# Stepwise changes to a minibinder for a Burkholderiales protein

The target is a carboxypeptidase regulatory-like domain-containing protein from Burkholderiales.

Target sequence: MAVGLSRQGGRAWQVWLLACCLALPGCIPYPIYKQLQPQTRVRVVDPAGAPLAGASVTLVANTYPYGREHHRETLATGAAGEVVFSARREWRAETLFIHGAQVFVWRLCIAKPGYATHLTLPEGAADFDADATIALQPGATVPCPPRDEPF

Starting binder sequence: GILFEHELEKDGKTLPVTIYKDMSEEELNELYEKMVEFVEENLSGEKRERAIKLVKQLVDYLKRKLKKPSPDLDKMAVIMFYIDHIQKYLQ

Predicted starting complex, target first:
Amino acid sequence: MAVGLSRQGGRAWQVWLLACCLALPGCIPYPIYKQLQPQTRVRVVDPAGAPLAGASVTLVANTYPYGREHHRETLATGAAGEVVFSARREWRAETLFIHGAQVFVWRLCIAKPGYATHLTLPEGAADFDADATIALQPGATVPCPPRDEPF
Amino acid sequence: GILFEHELEKDGKTLPVTIYKDMSEEELNELYEKMVEFVEENLSGEKRERAIKLVKQLVDYLKRKLKKPSPDLDKMAVIMFYIDHIQKYLQ
């Protein structure tokens, strides 16, 4: 015997309501404290290992599922050839459905006049080197790619 | 199992890109060749050269990391980074 007690309207209505109830928990956003970038120390050196001041170091964060650039931050190395990017976190709302979860991929771009611009490979949280030493090679300096342009 | 699935597209032509969790080096070489062929058919000049570089970087990443223990979502995010950037050259 069907609950709702009509052959057509009651069962169809009840099935529709049940299907909606089963889907609703996946649509409800959950707050999560998301890491936008880790604390990241970058040392920039020449081929002999000497520190390079005045190098522009850009941390670029891209996000899954869309692959789009989320943000970037640029710092310049001082006399010790070093920059430190602060960790950044924020509260975000995410759902359990596809495209609701956000995962970050990070790259570094290092530019200094007189040296070939260096781009690191993109890495997610498990593999990103947040304490990196980058040796620049003499060569033609190209600017780091602008926001939302392919490398 | 399938780790990642996406289509590259140019002017109505498509290339399915399917990446399995257990792909062999030979299968990864075949993926490289298929993606390079698609890029060569649909791009020229500097865009072609840059897109092929991204295809090589993607396949090299997969050869190094596909079978390593790490979260699937991290691998999918790196793969999507490359796919999105290749697709931008195709548009």
């Amino acid at each position: 015997m069907a609950v709702g007690l009509s052959r057509q309207g009651g069962r169809a209505w009840q099935v529709w309501l049940l299907a909606c109830c089963l889907a609703l928990p996946g649509c409800i956003p959950y707050p999560i404290y998301k890491q936008l970038q880790p604390q990241t120390r970058v040392r920039v050196v020449d081929p002999a290992g000497a520190p390079l001041a005045g190098a522009s170091v850009t941390l670029v964060a891209n996000t899954y599922p869309y692959g789009r650039e989320h943000h970037r931050e640029t710092l310049a190395t001082g006399a010790a050839g070093e920059v430190v990017f602060s960790a950044r976190r924020e509260w975000r709302a995410e759902t359990l459905f596809i495209h609701g979860a956000q995962v970050f991929v990070w790259r570094l771009c290092i530019a200094k006049p007189g040296y070939a611009t260096h781009l690191t490979l993109p890495e997610g949280a498990a593999d990103f080197d947040a304490d990196a030493t980058i040796a620049l090679q003499p060569g033609a300096t190209v600017p780091c790619p602008p926001r939302d342009e392919p490398f | 199992g399938i780790l990642f699935e996406h289509e590259l597209e140019k002017d109505g032509k498509t290339l399915p890109v399917t990446i399995y969790k257990d792909m062999s080096e030979e299968e990864l070489n075949e993926l490289y060749e298929k993606m390079v062929e698609f890029v060569e058919e649909n791009l020229s000049g500097e865009k072609r050269e840059r897109a092929i570089k991204l295809v090589k970087q993607l396949v090299d990443y997969l050869k190094r990391k596909l079978k390593k223990p790490s979260p699937d979502l991290d691998k999918m995010a790196v793969i999507m980074f490359y796919i999105d950037h290749i697709q931008k050259y195709l548009q």

All structures and effects on binding described here come from computational prediction, not laboratory measurement.

Step 1. The starting binder is our first template, and the change is p.Lys88Gln, in helix 3, where the lysine rests against target Pro150. Predicted affinity stays flat, so the template is kept. Glutamine lies against the same proline, suggesting that this contact needs no positive charge.

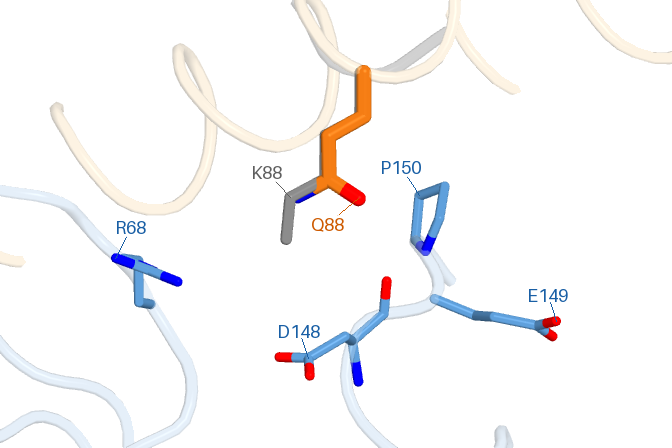
Close-up of p.Lys88Gln with target Arg68, Glu149 and Pro150, showing the old side chain in gray, the new one in orange and target residues in blue. Each close-up shows one of several predicted models, with close polar atoms joined by dashes; the text counts only contacts that most of the models share.

Step 2. Next come p.Tyr61Gln and p.His85Asp. Tyr61, in helix 2, grazes target Glu123, while His85, in helix 3, meets target Pro150. Predicted binding strength is higher, and this variant becomes the template. Gln61 contacts target Leu121 and hydrogen-bonds to the Pro122 backbone. Asp85 retains the proline contact, adding a salt bridge to target Arg68 and a hydrogen bond to the Phe151 backbone. Binder Lys65 and Lys68 also gain salt bridges to target Glu123 and Asp127, respectively. Better polar pairing may explain the gain, though this step cannot separate the changes.

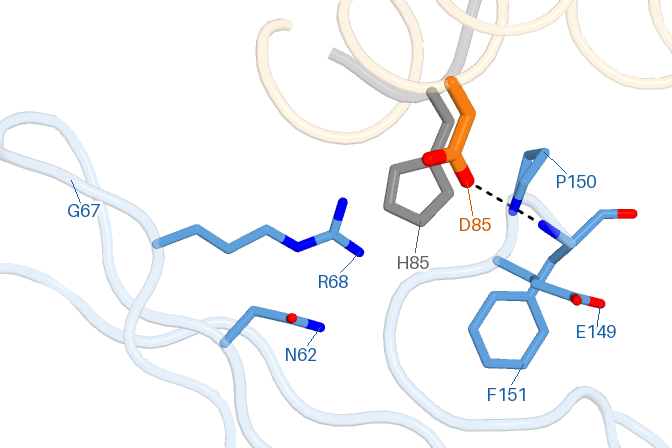
Close-up of p.His85Asp with target Arg68, Pro150 and Phe151.

Step 3. Both p.Asp74Gln and p.Tyr82Leu fall in helix 3. Asp74 hydrogen-bonds to the backbone of target Ala126, and Tyr82 leans on target Pro122. The model says this pair probably leaves the binder holding the target far less tightly, so it is dropped. No reliable bound arrangement emerges. Losing either the carboxylate or the ring could be responsible.

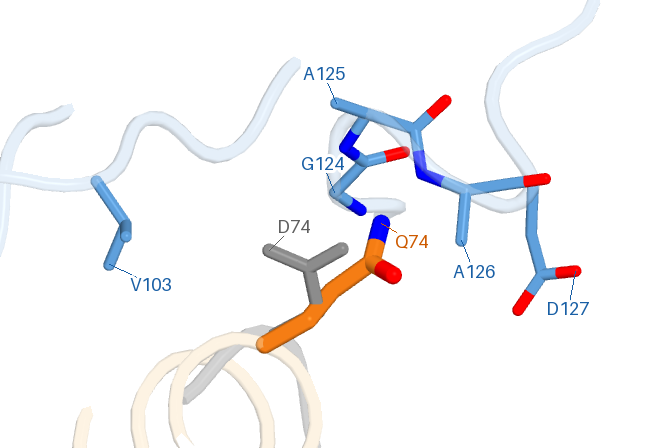
Close-up of p.Asp74Gln, overlaid on the earlier design's pose, with target Ala125, Ala126 and Asp127.

Step 4. The change p.Phe81Glu replaces a helix 3 ring that touches target Asn62, Tyr64, Arg107, Pro122 and Phe151. We'd expect stronger binding from this variant, which becomes the template. Glu81 hydrogen-bonds to target Asn62, forms a salt bridge with Arg68 and lies against Val105 and Pro122. Elsewhere, binder Gln61 gains a hydrogen bond to target Glu123. A site lined with asparagine and arginines apparently suits an acid better than a hydrophobic ring, even a well-surrounded one.

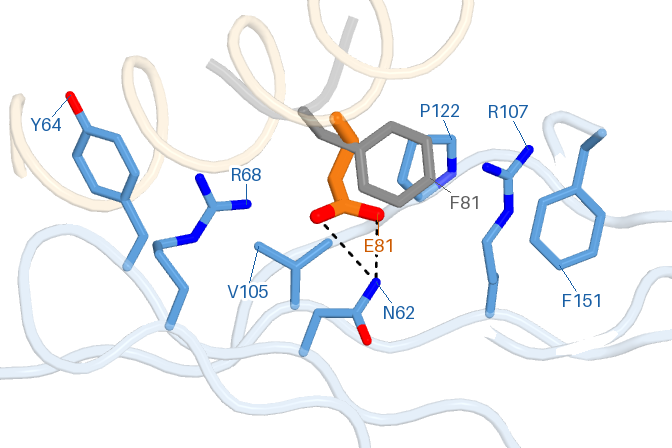
Close-up of p.Phe81Glu with target Asn62, Arg68, Val105, Arg107 and Pro122.

Step 5. With p.Ala77Phe, a ring replaces the helix 3 methyl group that sits against target Tyr64. This is predicted to render the binder far less potent, and the template stands. Phe77 reaches target Tyr64 and Val103, but binder Leu73 and Met76 lose their hold on Tyr64. The added bulk likely crowds out its neighbours.

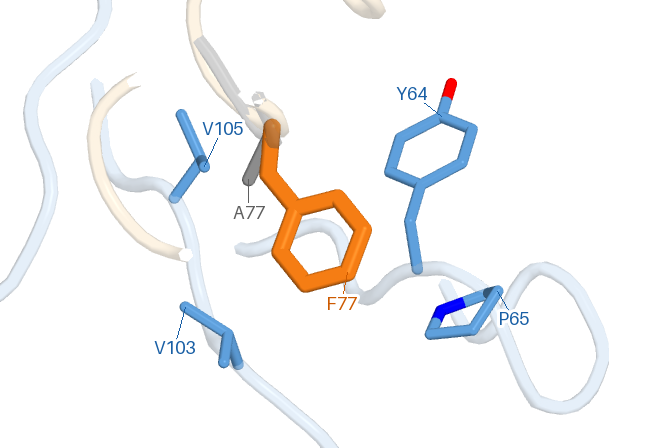
Close-up of p.Ala77Phe with target Tyr64 and Val103.

Step 6. Here p.Ser70Met accompanies p.Ala77Met. Ser70, in the loop before helix 3, brushes target Ala126, while Ala77 faces target Tyr64. Computed affinity decreases sharply, and neither change is kept. The model cannot place the binder with confidence. Crowding at position 77 would fit step 5, but Met70 may contribute too.

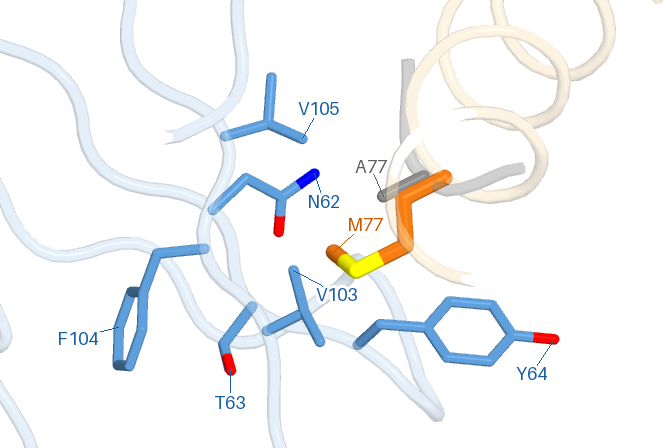
Close-up of p.Ala77Met with target Tyr64, Val103 and Val105.

Step 7. The changes are p.Val78Gln and p.Tyr89Leu, both in helix 3. Val78 nestles against target Pro122 and Glu123; Tyr89 lies on target Pro150 and hydrogen-bonds to the Phe151 backbone. Predicted affinity is far down, so the template stays. Gln78 hydrogen-bonds to target Glu123 and the Pro122 backbone, while binder Gln61 loses its bond to that backbone. Leu89 keeps only the proline contact. Competition between the glutamines or loss of the ring could outweigh the new bonds.

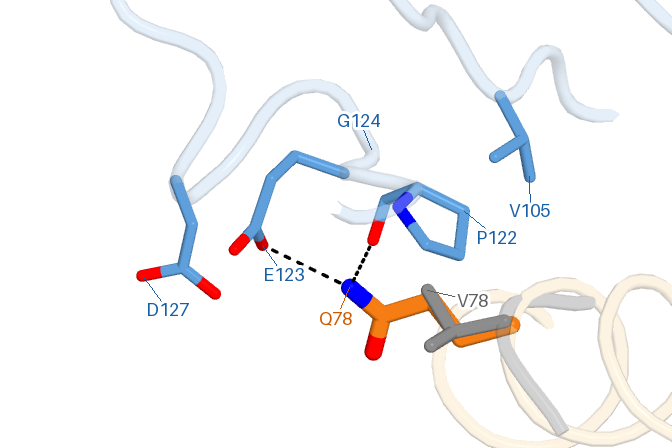
Close-up of p.Val78Gln with target Pro122 and Glu123.

Step 8. Now p.Arg64Lys joins p.Tyr89Phe. Arg64, in helix 2, only skims target Leu121, and Tyr89 contacts target Pro150 and Phe151. Modelled binding strength seems level with the template, which is retained. Lys64 has no lasting contact. Phe89 stays on Pro150 without the hydrogen bond to Phe151, and binder Arg50 gains one to the Pro150 backbone. The tyrosine hydroxyl looks dispensable when the ring remains.

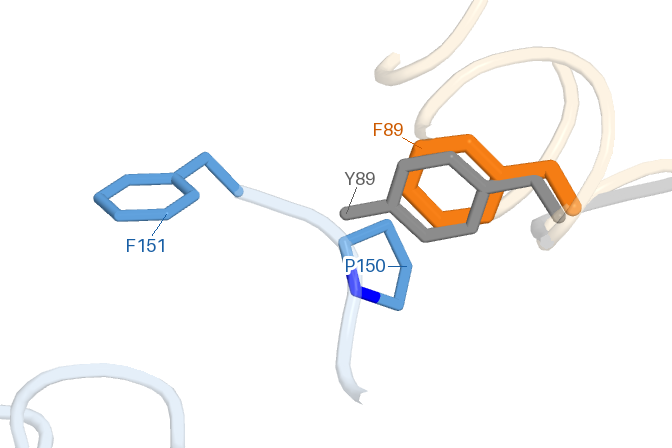
Close-up of p.Tyr89Phe with target Pro150 and Phe151.

Step 9. In helix 3, p.Leu73Lys is paired with p.Met80Gln. Leu73 fits against target Tyr64, Pro65, Ala101 and Val103, and Met80 against Tyr64. By prediction, the variant probably binds less tightly, and it is set aside. Lys73 keeps only target Val103. Gln80 still meets target Tyr64, but binder Met76 no longer does. Charged or polar groups may be a poor match for this largely hydrophobic patch, though neither change is tested alone.

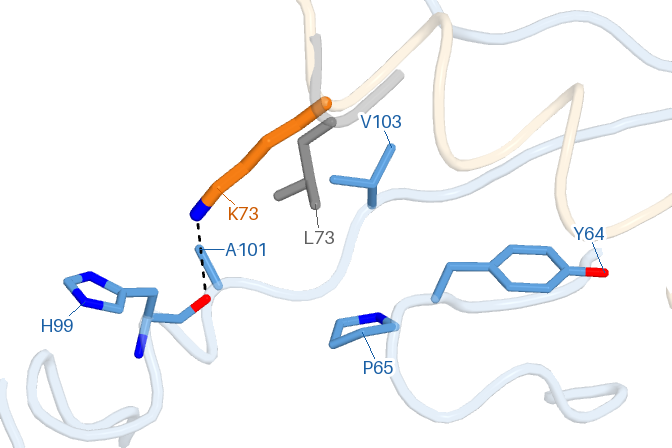
Close-up of p.Leu73Lys with target Tyr64, Pro65, Ala101 and Val103.

Step 10. The pair p.Ala77Leu and p.Tyr89Arg alters the contacts with target Tyr64 and with target Pro150 and Phe151, respectively. We'd expect far weaker binding, so neither is adopted. The predicted complex is too uncertain to read contacts from. Another enlargement of Ala77 again suggests limited room, although the lost ring at position 89 is also a candidate.

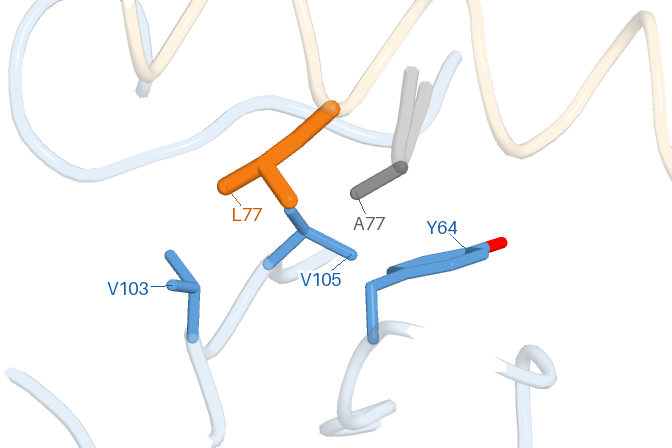
Close-up of p.Ala77Leu with target Tyr64, Val103 and Val105.

Step 11. This time p.Tyr89Phe comes with p.Arg64Gln. As before, Tyr89 meets target Pro150 and Phe151, and Arg64 lightly touches target Leu121. The changes render the binder about equally potent in the model, and the template remains. Gln64 finds no stable partner, while Phe89 and binder Arg50 behave as in step 8. The charge at position 64 appears to matter little.

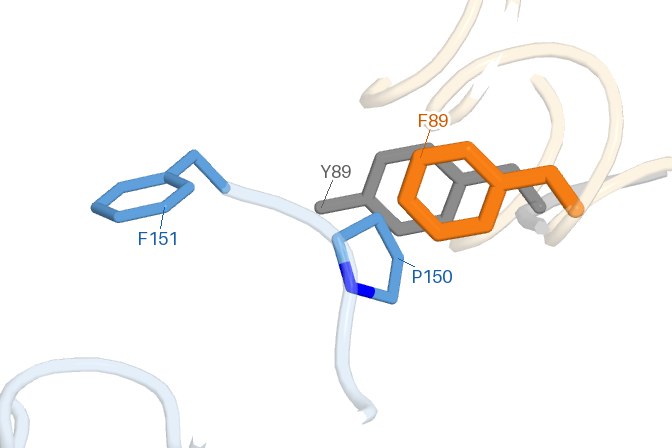
Close-up of p.Tyr89Phe with target Pro150 and Phe151.

Step 12. The changes are p.Asp74Gly and p.Tyr89Glu. In the current template, Asp74 only grazes target Val103, Ala125 and Ala126, while Tyr89 engages target Pro150 and Phe151. Predicted affinity decreases greatly, and the pair is discarded. Gly74 makes no persistent contact, and Glu89 keeps only Pro150. Glycine may loosen helix 3, and glutamate lacks a flat face to set against proline; either could account for the drop.

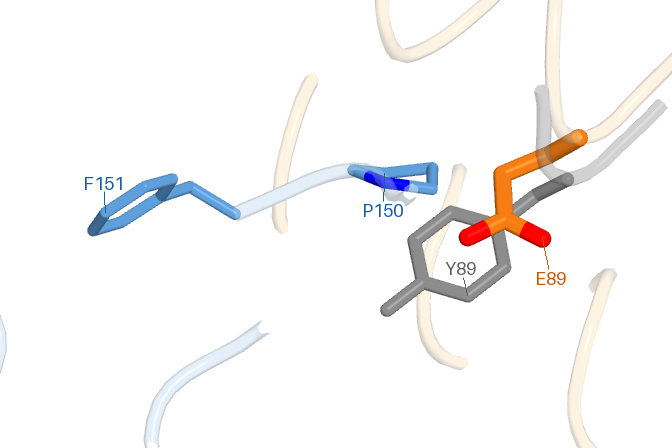
Close-up of p.Tyr89Glu with target Pro150 and Phe151.

Step 13. The change p.Glu33Asp shortens a helix 1 side chain with no regular target contact. Predicted affinity is flat, and the template is unchanged. Asp33 likewise stays clear of the target, which presumably explains the lack of effect.

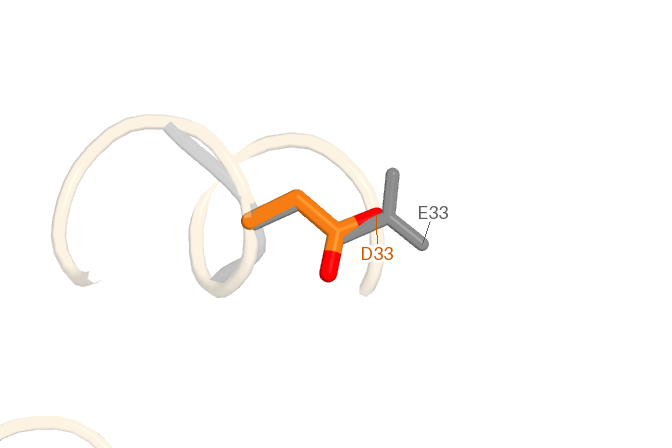
Close-up of p.Glu33Asp, with no target residue near enough to draw.

Step 14. Here p.Leu73Phe is combined with p.Glu81Asp. Leu73 covers target Tyr64, Pro65, Ala101 and Val103; Glu81 engages target Asn62, Arg68, Val105 and Pro122. Computed binding strength seems level, so we keep the template. Phe73 just brushes target Val103, which binder Ala77 now contacts. Asp81 preserves the hydrogen bond to target Asn62 and switches its salt bridge to Arg107. Either acid seems to serve at position 81, and leucine's full set of contacts appears inessential.

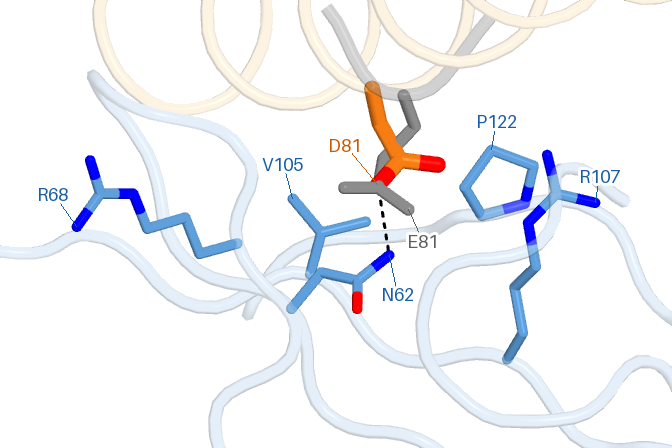
Close-up of p.Glu81Asp with target Asn62, Arg68 and Arg107.

Step 15. The change p.Gln61Tyr restores the starting residue, replacing a glutamine that touches target Leu121 and hydrogen-bonds to Glu123 and the Pro122 backbone. In the model, this probably leaves binding about as tight, and Gln61 stays. Tyr61 makes no steady contact, and the salt bridges from binder Lys65 to target Glu123 and binder Lys68 to target Asp127 disappear. New contacts may compensate, including one between binder Glu81 and target Arg107. This points to Asp85 as the likelier source of the gain in step 2, although the template has since changed.

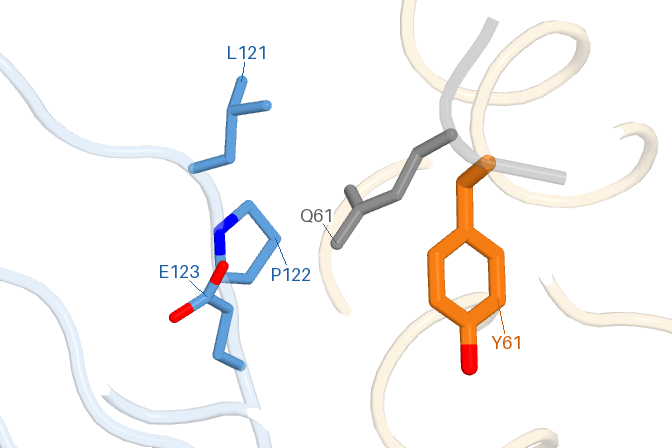
Close-up of p.Gln61Tyr with target Leu121, Pro122 and Glu123.

Step 16. The next pair is p.Lys68Phe and p.Tyr82Thr. Binder Lys68, in the loop, forms a salt bridge with target Asp127, and Tyr82 rests on target Pro122. We'd expect much weaker binding, and the template is retained. No dependable docking is found. Since that salt bridge vanishes at little predicted cost in step 15, and step 3 also replaces Tyr82, suspicion falls on the lost ring, without proof.

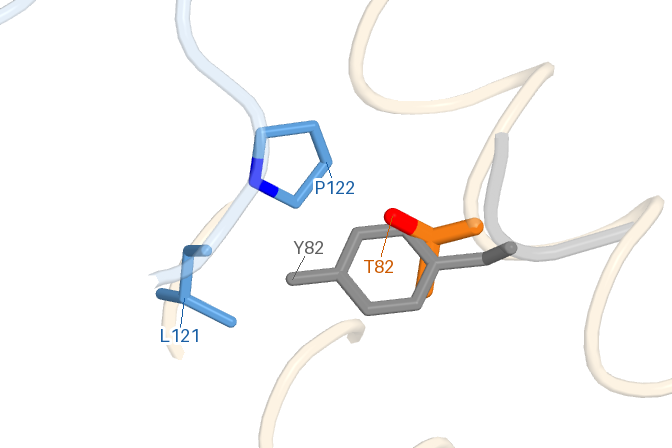
Close-up of p.Tyr82Thr with target Leu121 and Pro122.

Step 17. With p.Val78Tyr, a large aromatic group replaces the valine beside target Pro122 and Glu123. This is predicted to render the binder less potent, so Val78 stays. Tyr78 contacts Pro122 but not Glu123, and binder Gln61 loses its hydrogen bond to target Glu123. Together with step 7, this suggests that longer side chains fit poorly here.

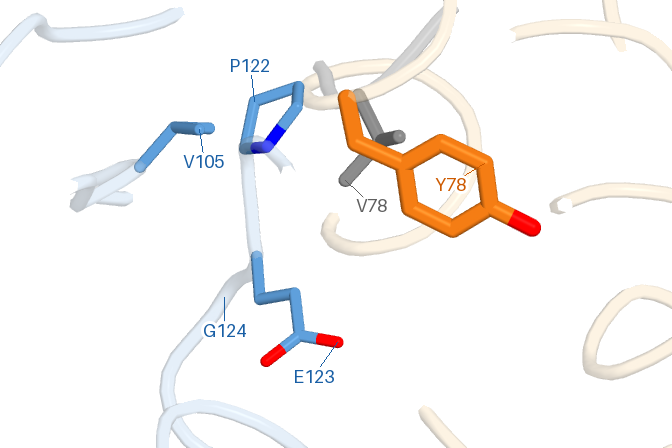
Close-up of p.Val78Tyr with target Pro122 and Glu123.

Step 18. The changes p.Ser70Thr and p.Asp74Glu each add a carbon. Ser70 skims target Ala126, and Asp74 skims target Val103, Ala125 and Ala126. Predicted affinity increases, making this the template. Thr70 hydrogen-bonds to target Asp127. Glu74 lies along target Gly124, Ala125 and Ala126, hydrogen-bonding to the alanine backbones. Closer engagement of this loop plausibly outweighs repulsion between Glu74 and target Asp127, though the credit cannot be divided between the changes.

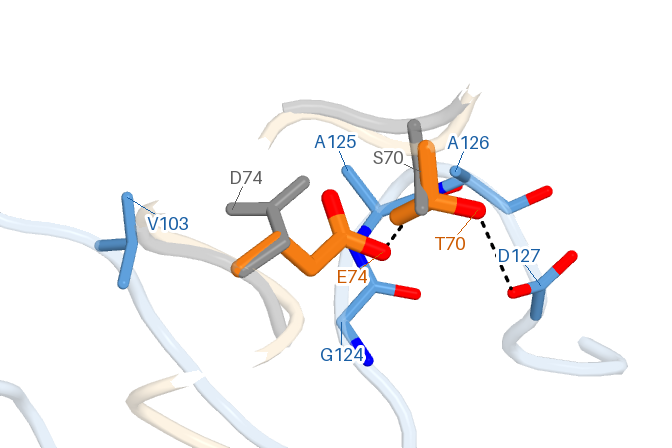
Close-up of p.Asp74Glu and p.Ser70Thr with target Gly124, Ala125, Ala126 and Asp127.

The best design overall comes from step 18 and carries p.Tyr61Gln, p.Ser70Thr, p.Asp74Glu, p.Phe81Glu and p.His85Asp. It is predicted to bind far better than the starting binder, with a confidently modelled interface.

Final binder sequence: GILFEHELEKDGKTLPVTIYKDMSEEELNELYEKMVEFVEENLSGEKRERAIKLVKQLVDQLKRKLKKPTPDLEKMAVIMEYIDDIQKYLQ

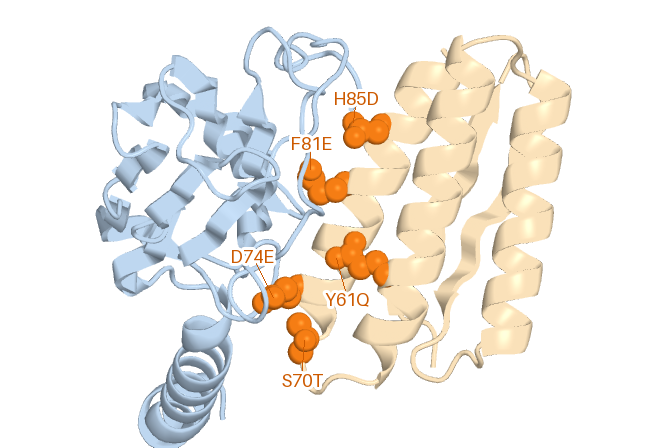
The whole final complex, with the target in pale blue, the binder in pale orange and side chains that differ from the start as orange spheres.

The predictions favor an interface carried mainly by helix 3, with acids facing the target's arginines. In the final model, binder Glu81 pairs with target Asn62 and Arg68, binder Asp84 with Arg68, and binder Asp85 with Arg107. The acid at position 81 has the clearest support. At the target loop from Gly124 to Asp127, the predictions favor binder Thr70 and Glu74 together, with binder Lys65 and Lys68 supplying positive charge near Asp127.

They also favor nonpolar side chains of the appropriate size: a small Ala77 flanked by hydrophobic residues at 73, 76 and 80 against target Tyr64, and a compact Val78 beside target Pro122. Aromatic rings at binder positions 82 and 89, facing target Pro122 and Pro150, look worth keeping, although that evidence comes from paired changes. Binder positions 33, 61, 64 and 88 tolerate the substitutions tried.

The predictions argue against enlarging binder Ala77 or Val78. Less certainly, they also disfavor removing the acid at 74, losing the rings at 82 or 89, or making positions 73 and 80 polar together.